Designing an antibody Fv against the quinol monooxygenase YgiN

Target, YgiN from Flavobacteriaceae: MEKVIIAQISVQASKTEAFLKLAKTMVAQSNAEAGCLQYRLLNEVDKETEFLFHEKYVNAEAIEIHNASEHFLDFVKNITPLLAKEPIIEVF

Starting binder: VH: EVQLVESGGGLVQPGGSLRLSCAASGFTSNFYELHWVRQAPGKGLEWVAYIYLILKETDYADSVKGRFTISADTSKNTAYLQMNSLRAEDTAVYYCSRPLFVDGNRDALAYWGQGTLVTVSS VL: DIQMTQSPSSLSASVGDRVTITCRASQAIDDKLAWYQQKPGKAPKLLIYAADNLQSGVPSRFSGSGSGTDFTLTISSLQPEDFATYYCQSYDSSYTFGQGTKVEIK

Co-folded model of the target and the binder:
Amino acid sequence: MEKVIIAQISVQASKTEAFLKLAKTMVAQSNAEAGCLQYRLLNEVDKETEFLFHEKYVNAEAIEIHNASEHFLDFVKNITPLLAKEPIIEVF
Amino acid sequence: EVQLVESGGGLVQPGGSLRLSCAASGFTSNFYELHWVRQAPGKGLEWVAYIYLILKETDYADSVKGRFTISADTSKNTAYLQMNSLRAEDTAVYYCSRPLFVDGNRDALAYWGQGTLVTVSS
Amino acid sequence: DIQMTQSPSSLSASVGDRVTITCRASQAIDDKLAWYQQKPGKAPKLLIYAADNLQSGVPSRFSGSGSGTDFTLTISSLQPEDFATYYCQSYDSSYTFGQGTKVEIK
Repeated sequence: MEKVIIAQISVQASKTEAFLKLAKTMVAQSNAEAGCLQYRLLNEVDKETEFLFHEKYVNAEAIEIHNASEHFLDFVKNITPLLAKEPIIEVF
Repeated sequence: EVQLVESGGGLVQPGGSLRLSCAASGFTSNFYELHWVRQAPGKGLEWVAYIYLILKETDYADSVKGRFTISADTSKNTAYLQMNSLRAEDTAVYYCSRPLFVDGNRDALAYWGQGTLVTVSS
Repeated sequence: DIQMTQSPSSLSASVGDRVTITCRASQAIDDKLAWYQQKPGKAPKLLIYAADNLQSGVPSRFSGSGSGTDFTLTISSLQPEDFATYYCQSYDSSYTFGQGTKVEIK
């Protein structure tokens, strides 16, 4: 059963450039996953530090594979010091 | 709103085993750590263990090291505490808890479940 | 391991009193100290983080101060709902709680 993830990300004001560099690589690597149907990064209009990942996967197992991937774990580790607050993540 | 729900407590004999679960709801996030804190009847709080859910990095109090194992199923936003070789002094209410996250830092324990009672008695 | 020593172990005070509870760490922990309130039968509630930051939803009569090894929780005007046990906790490299301070209202 297809799954959608919405991840809301707030970045510290001085750290958006560093975040975007890492996030663009993450987008490319995630879209290369066999179980990932879509992986998009969006920026909220007039809010430079507010981002949203819109992700779609073939099933729940594909999410588990994504969450265990080296590129996801590296991404999490590297962006954590850049975040202003805890991400809001919803699965549909 | 973040909610933490512990389960799996009960009565067990010394030397026995028990597995506690802590399910998080309100947010499905792999970006946070989860702690177990226990409180023996009439006593103070004692930190037990933590796991950083997504990275599965762990640490333990000396009193439980080698006997307790913390783990996580990140797809279910759930942590587990496997308790082996239980002793009478492990009798306590076990709370799961999550820290604040502020400006790249994981901080004090802001979110708490209501606890699950573990009784180790012959 | 870091040891956390709270003082006093218990106290009695009247509504309206200023109450001060202290916590001493066995080694410097910068500002990595939290204060918690716990009422009988309930989970702990975070009051103060990073030594002096008030958690959202906590009344302004609560305040924290200190750094390094010596820390203080102050309740500026004690209220009936403040009857509880209070714990400090280090979260620098280890996660040690103090033994608790029981506050009783006369």

The target site spans helical residues F72, L73, V76, K77, I79, T80 and P81, loop residues Q12 and L83 to P87, and strand residue I89. Numbering is sequential along each chain. Every structure and binding outcome here is computed, not measured. The starting binder is the first running best.

1. Heavy-chain G104, in CDR-H3, makes a backbone hydrogen bond with target L83. Where does G104→V stand against the running best in predicted binding? Prediction: behind it. No reliable pose emerges. The loop may need glycine's small size or backbone freedom here.

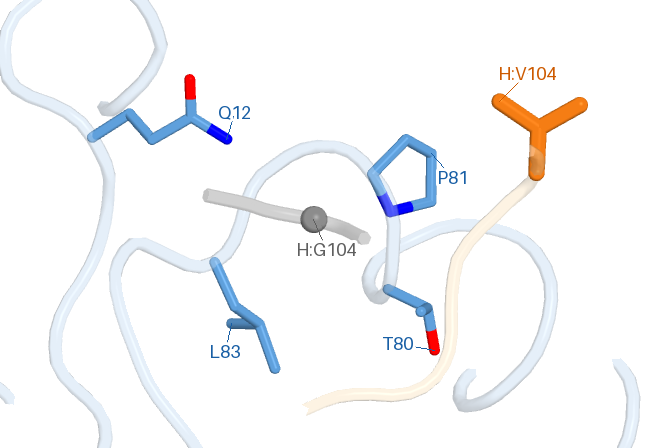
Heavy-chain G104→V overlaid on the earlier pose near target Q12, T80, P81 and L83, with the old side chain gray, the new orange and the target blue. Here and below, any dashes link polar atoms that lie close in one sampled model; the discussion ignores those that don't recur across predictions.

2. Heavy-chain D103 rests against target Q12 and shares a backbone hydrogen bond with A84. Can D103→G be expected to benefit binding? Prediction: no, it is detrimental. The binder has no dependable placement. Glycine could still make that bond, so lost side-chain contact or a floppier loop is the likelier cause.

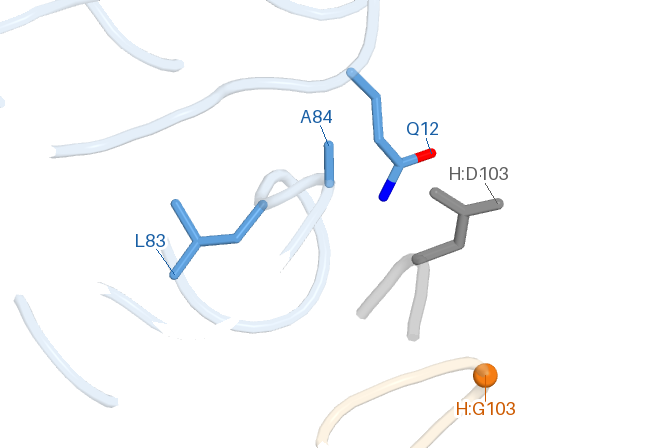
Heavy-chain D103→G overlaid on the earlier pose near target Q12, L83 and A84.

3. Heavy-chain F31, in CDR-H1, lies against target V76, L83, P87 and I89. Is F31→L predicted to outperform the running best? Prediction: no, it underperforms. The pose becomes uncertain. Leucine is also hydrophobic, but probably too small to cover this broad patch.

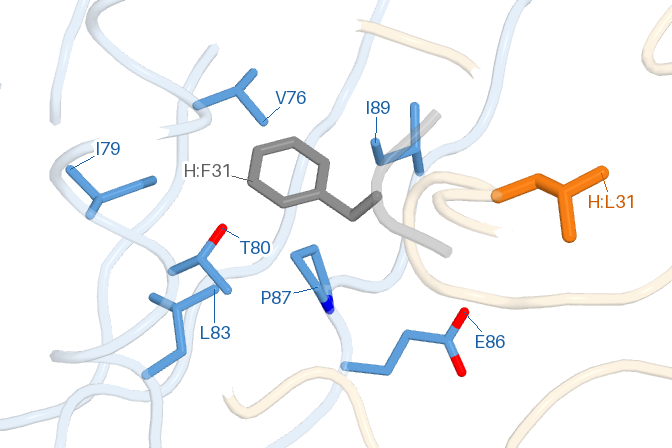
Heavy-chain F31→L overlaid on the earlier pose near target V76, L83, P87 and I89.

4. Heavy-chain T28 hydrogen-bonds to the backbone of target I89, near the patch under heavy-chain F31. Are T28→S and F31→W together deleterious to modelled binding? Prediction: no, they are advantageous, and both carry forward. W31 keeps the patch and adds target I79, while S28 bonds to the backbones of P87 and I89 and touches I88. Heavy-chain S29 and Y52 gain hydrogen bonds to target E86 and T80, respectively, and heavy-chain L55 reaches K77. The larger ring plausibly fills the patch better, though neither mutation can be credited alone.

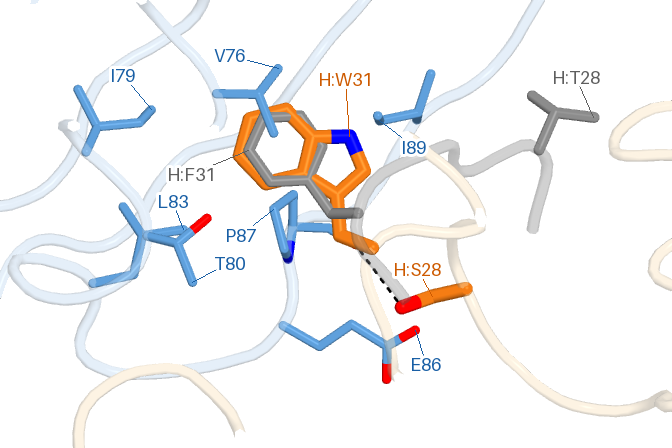
Heavy-chain T28→S and F31→W near target V76, I79, L83, P87 and I89.

5. Heavy-chain S28 holds the target backbone at P87 and I89, and heavy-chain I54, in CDR-H2, contacts target F72 and V76. Where does the design with S28→I and I54→L stand in predicted binding? Prediction: behind the running best. L54 keeps the same partners, but I28 only grazes I89. The bonds from heavy-chain S29 and Y52 disappear, as does heavy-chain L55's contact with target V76. Losing serine's hydroxyl is a plausible but unisolated cause.

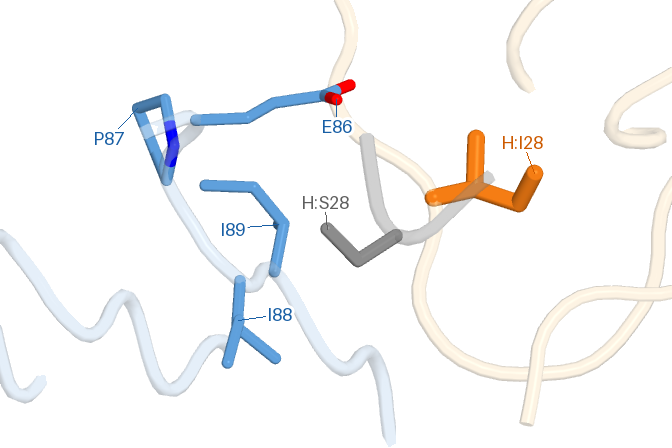
Heavy-chain S28→I near target E86, P87, I88 and I89.

6. Heavy-chain D103 now only brushes target Q12, P81 and L83. Can D103→P be expected to help binding? Prediction: no, it is strongly detrimental. No credible pose results. Such light contacts do not explain the drop; proline may distort the loop.

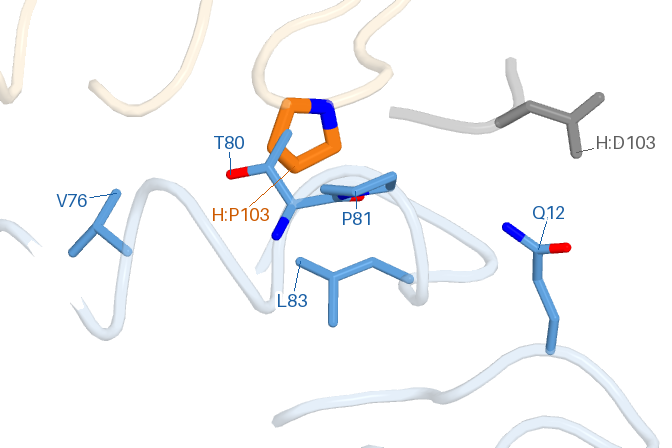
Heavy-chain D103→P overlaid on the earlier pose near target Q12, P81 and L83.

7. Heavy-chain W31 covers target V76, I79, L83, P87 and I89, and heavy-chain L55 meets target L73, V76 and K77. Does the design with W31→M and L55→W outperform the running best in modelled binding? Prediction: no, it underperforms badly. Its placement is unresolved. Methionine gives up the broad ring and tryptophan may crowd the helix; either could be responsible.

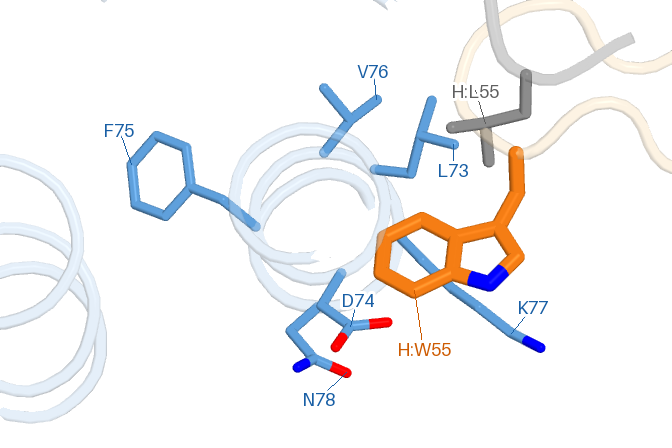
Heavy-chain L55→W overlaid on the earlier pose near target L73, V76 and K77.

8. Light-chain Q55, in CDR-L2, has no lasting contact with the target. Is Q55→A deleterious to predicted binding? Prediction: no, it is about neutral, and the running best stands. Alanine makes no lasting contact either, as expected away from the interface.

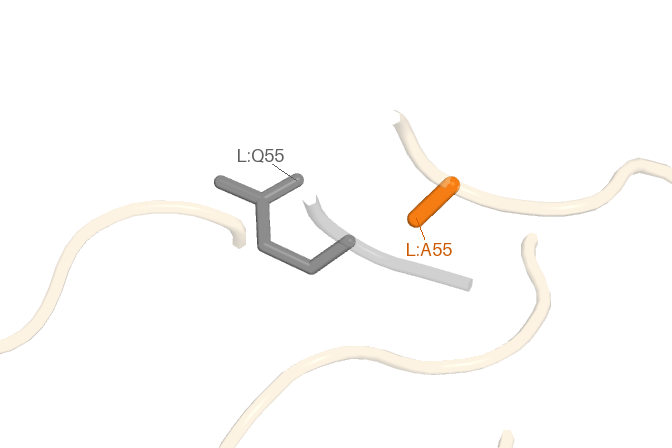
Light-chain Q55→A, with no target residue close enough to draw.

9. Heavy-chain F101 sits against target L83, K85 and E86, while heavy-chain D107 and light-chain Q55 have no persistent target partner. Where does the design combining F101→W, D107→G and Q55→A stand in predicted binding? Prediction: ahead of the running best, and all three carry forward. W101 adds target T80 and P87 and hydrogen-bonds to the L83 backbone, and heavy-chain G104 gains a backbone bond with target A84. G107 and A55 stay out of contact. Tryptophan's larger ring and NH donor suggest an explanation, although G107 could help by reshaping the loop.

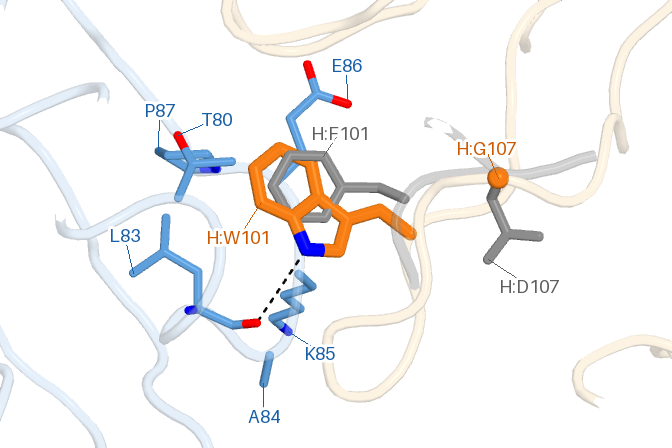
Heavy-chain F101→W and D107→G near target T80 and L83 to P87.

10. Heavy-chain S28 engages target E86 to I89, heavy-chain W31 covers target V76, I79, L83 and P87, and heavy-chain D103 makes a backbone bond with target A84. Can S28→T, W31→F and D103→F be expected to benefit binding? Prediction: no, they are strongly detrimental. No trustworthy pose remains. Undoing the fourth design's mutations and adding bulk at 103 may both cost something.

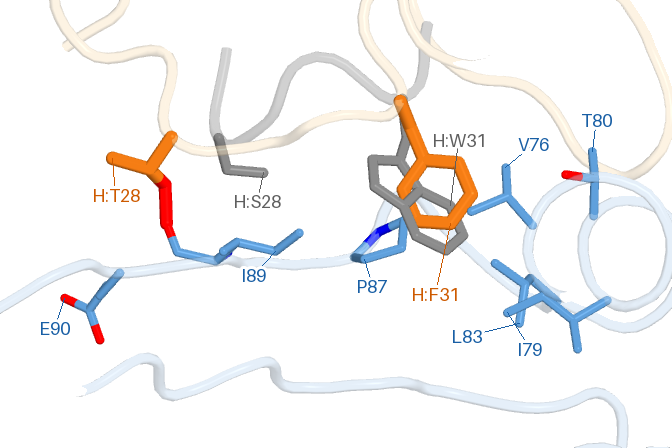
Heavy-chain W31→F and S28→T near target V76, I79, L83, P87 and I89.

11. Heavy-chain E33, in CDR-H1, makes no steady contact with the target. Is E33→Y predicted to outperform the running best? Prediction: yes, it outperforms it and carries forward. Y33 just grazes target T80, while heavy-chain S28 loses its contacts with target I88 and I89, and heavy-chain S29 its bond to E86. These contacts do not explain the gain. Removing a charge beside the interface, or supporting neighboring loops, might.

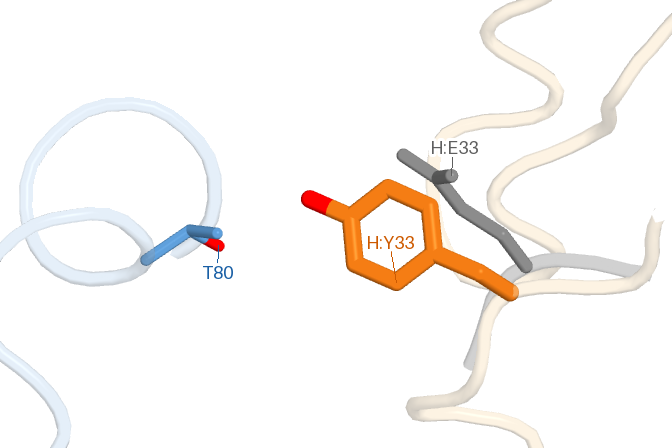
Heavy-chain E33→Y near target T80.

12. Heavy-chain Y52 and R106 both touch target T80, Y52 also through a hydrogen bond, and heavy-chain D103 bonds to the backbone of target A84. Are Y52→F, D103→P and R106→A deleterious to modelled binding? Prediction: yes, severely. F52 only skims target V76 and T80, A106 loses contact, and P103 rests on Q12. Both backbone bonds to A84 vanish. Heavy-chain S29 gains a bond to target P87, and heavy-chain W31 a bond to T80 and contact with I89, evidently without compensating. The missing hydroxyl, shortened side chain and rigid proline may all contribute.

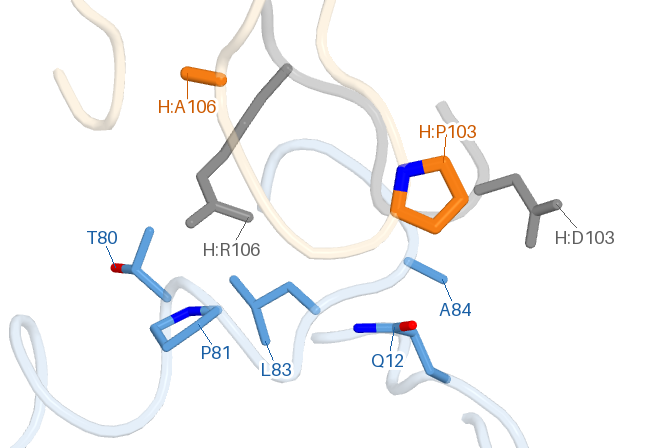
Heavy-chain D103→P and R106→A near target Q12, T80 and A84.

13. Heavy-chain W101 spans target T80, L83, K85 and E86, heavy-chain V102 brushes target A84, and light-chain A55 has no stable contact. Where does the design with W101→F, V102→L and A55→Q stand in predicted binding? Prediction: far behind the running best. It finds no convincing pose. Since light-chain position 55 mattered little earlier, the smaller ring or the larger neighbor in CDR-H3 is more likely responsible.

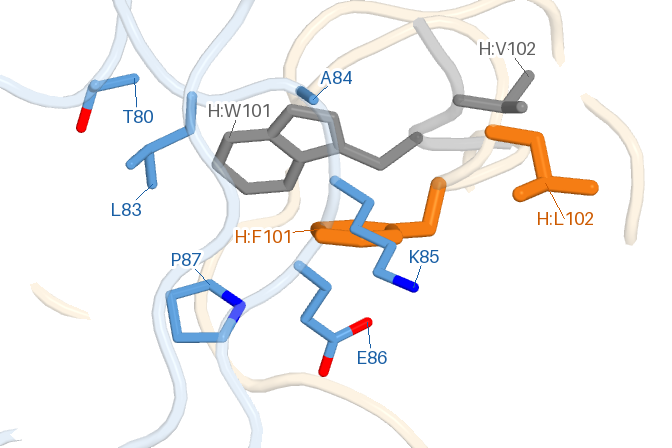
Heavy-chain W101→F and V102→L overlaid on the earlier pose near target T80 and L83 to P87.

14. Heavy-chain W31 and L55 cover the target's hydrophobic surface around V76, and heavy-chain R98 forms a salt bridge with target E86. Can W31→L, L55→V and R98→F be expected to benefit binding? Prediction: no, they are highly detrimental. The model cannot place the binder with confidence. Shrinking two hydrophobic contacts and removing a charge pair could each hurt.

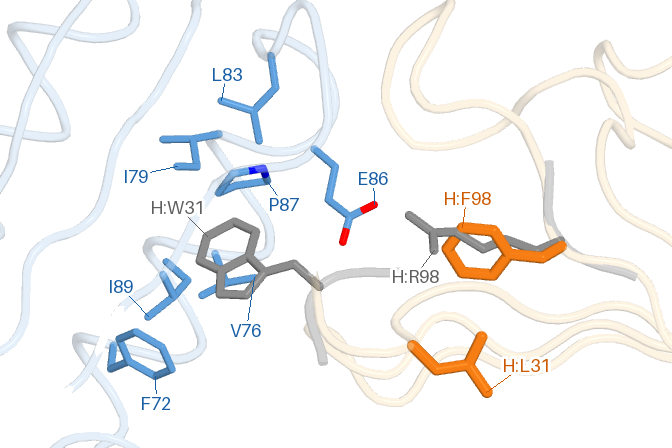
Heavy-chain W31→L and R98→F overlaid on the earlier pose near target V76, L83, E86 and P87.

15. Heavy-chain W101 lies across target T80, L83, K85 and E86. Does W101→G outperform the running best in predicted binding? Prediction: no, it underperforms by a wide margin. G101 has no steady contact, both backbone bonds to target A84 go, and heavy-chain R106 leaves T80. Heavy-chain S29, V102 and D103 pick up target P87, L83 and P81, respectively. The ring appears both to supply contact and to hold CDR-H3 in position.

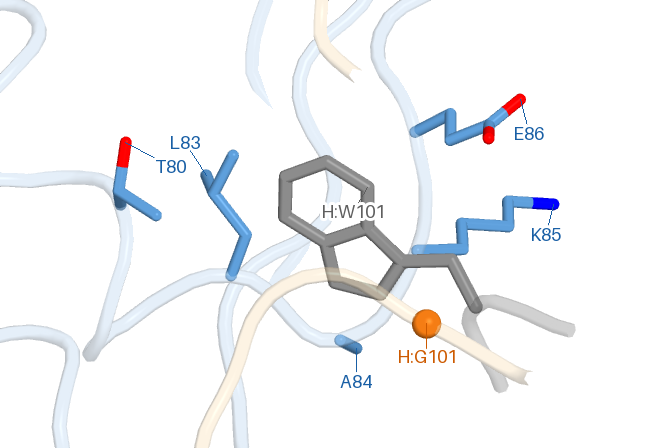
Heavy-chain W101→G near target T80, L83, A84, K85 and E86.

The best design overall is the eleventh, carrying heavy-chain T28→S, F31→W, E33→Y, F101→W and D107→G, plus light-chain Q55→A. It is predicted to bind far better than the start, with a confidently modelled interface.

Final binder: VH: EVQLVESGGGLVQPGGSLRLSCAASGFSSNWYYLHWVRQAPGKGLEWVAYIYLILKETDYADSVKGRFTISADTSKNTAYLQMNSLRAEDTAVYYCSRPLWVDGNRGALAYWGQGTLVTVSS VL: DIQMTQSPSSLSASVGDRVTITCRASQAIDDKLAWYQQKPGKAPKLLIYAADNLASGVPSRFSGSGSGTDFTLTISSLQPEDFATYYCQSYDSSYTFGQGTKVEIK

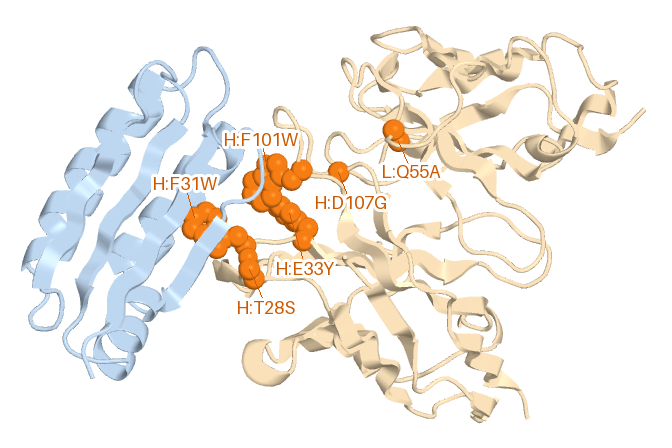
The final complex, with the target pale blue, the binder pale orange and side chains that differ from the start as orange spheres.

The predictions favor two large aromatic anchors on the heavy chain: W31 over target V76, I79, L83 and P87, and W101 across target T80, L83, K85 and E86. Around them, the favored design sets aliphatic heavy-chain I54 and L55 against the target helix, pairs heavy-chain R98 with target E86, and meets target T80 with heavy-chain Y52 and R106, though these positions were changed only in combination. Heavy-chain D103 and G104 hold target A84 through backbone bonds. Tyrosine is favored over glutamate at heavy-chain 33, and serine more tentatively at 28. The predictions disfavor shrinking either anchor, putting glycine or proline at heavy-chain 103, and putting valine at 104.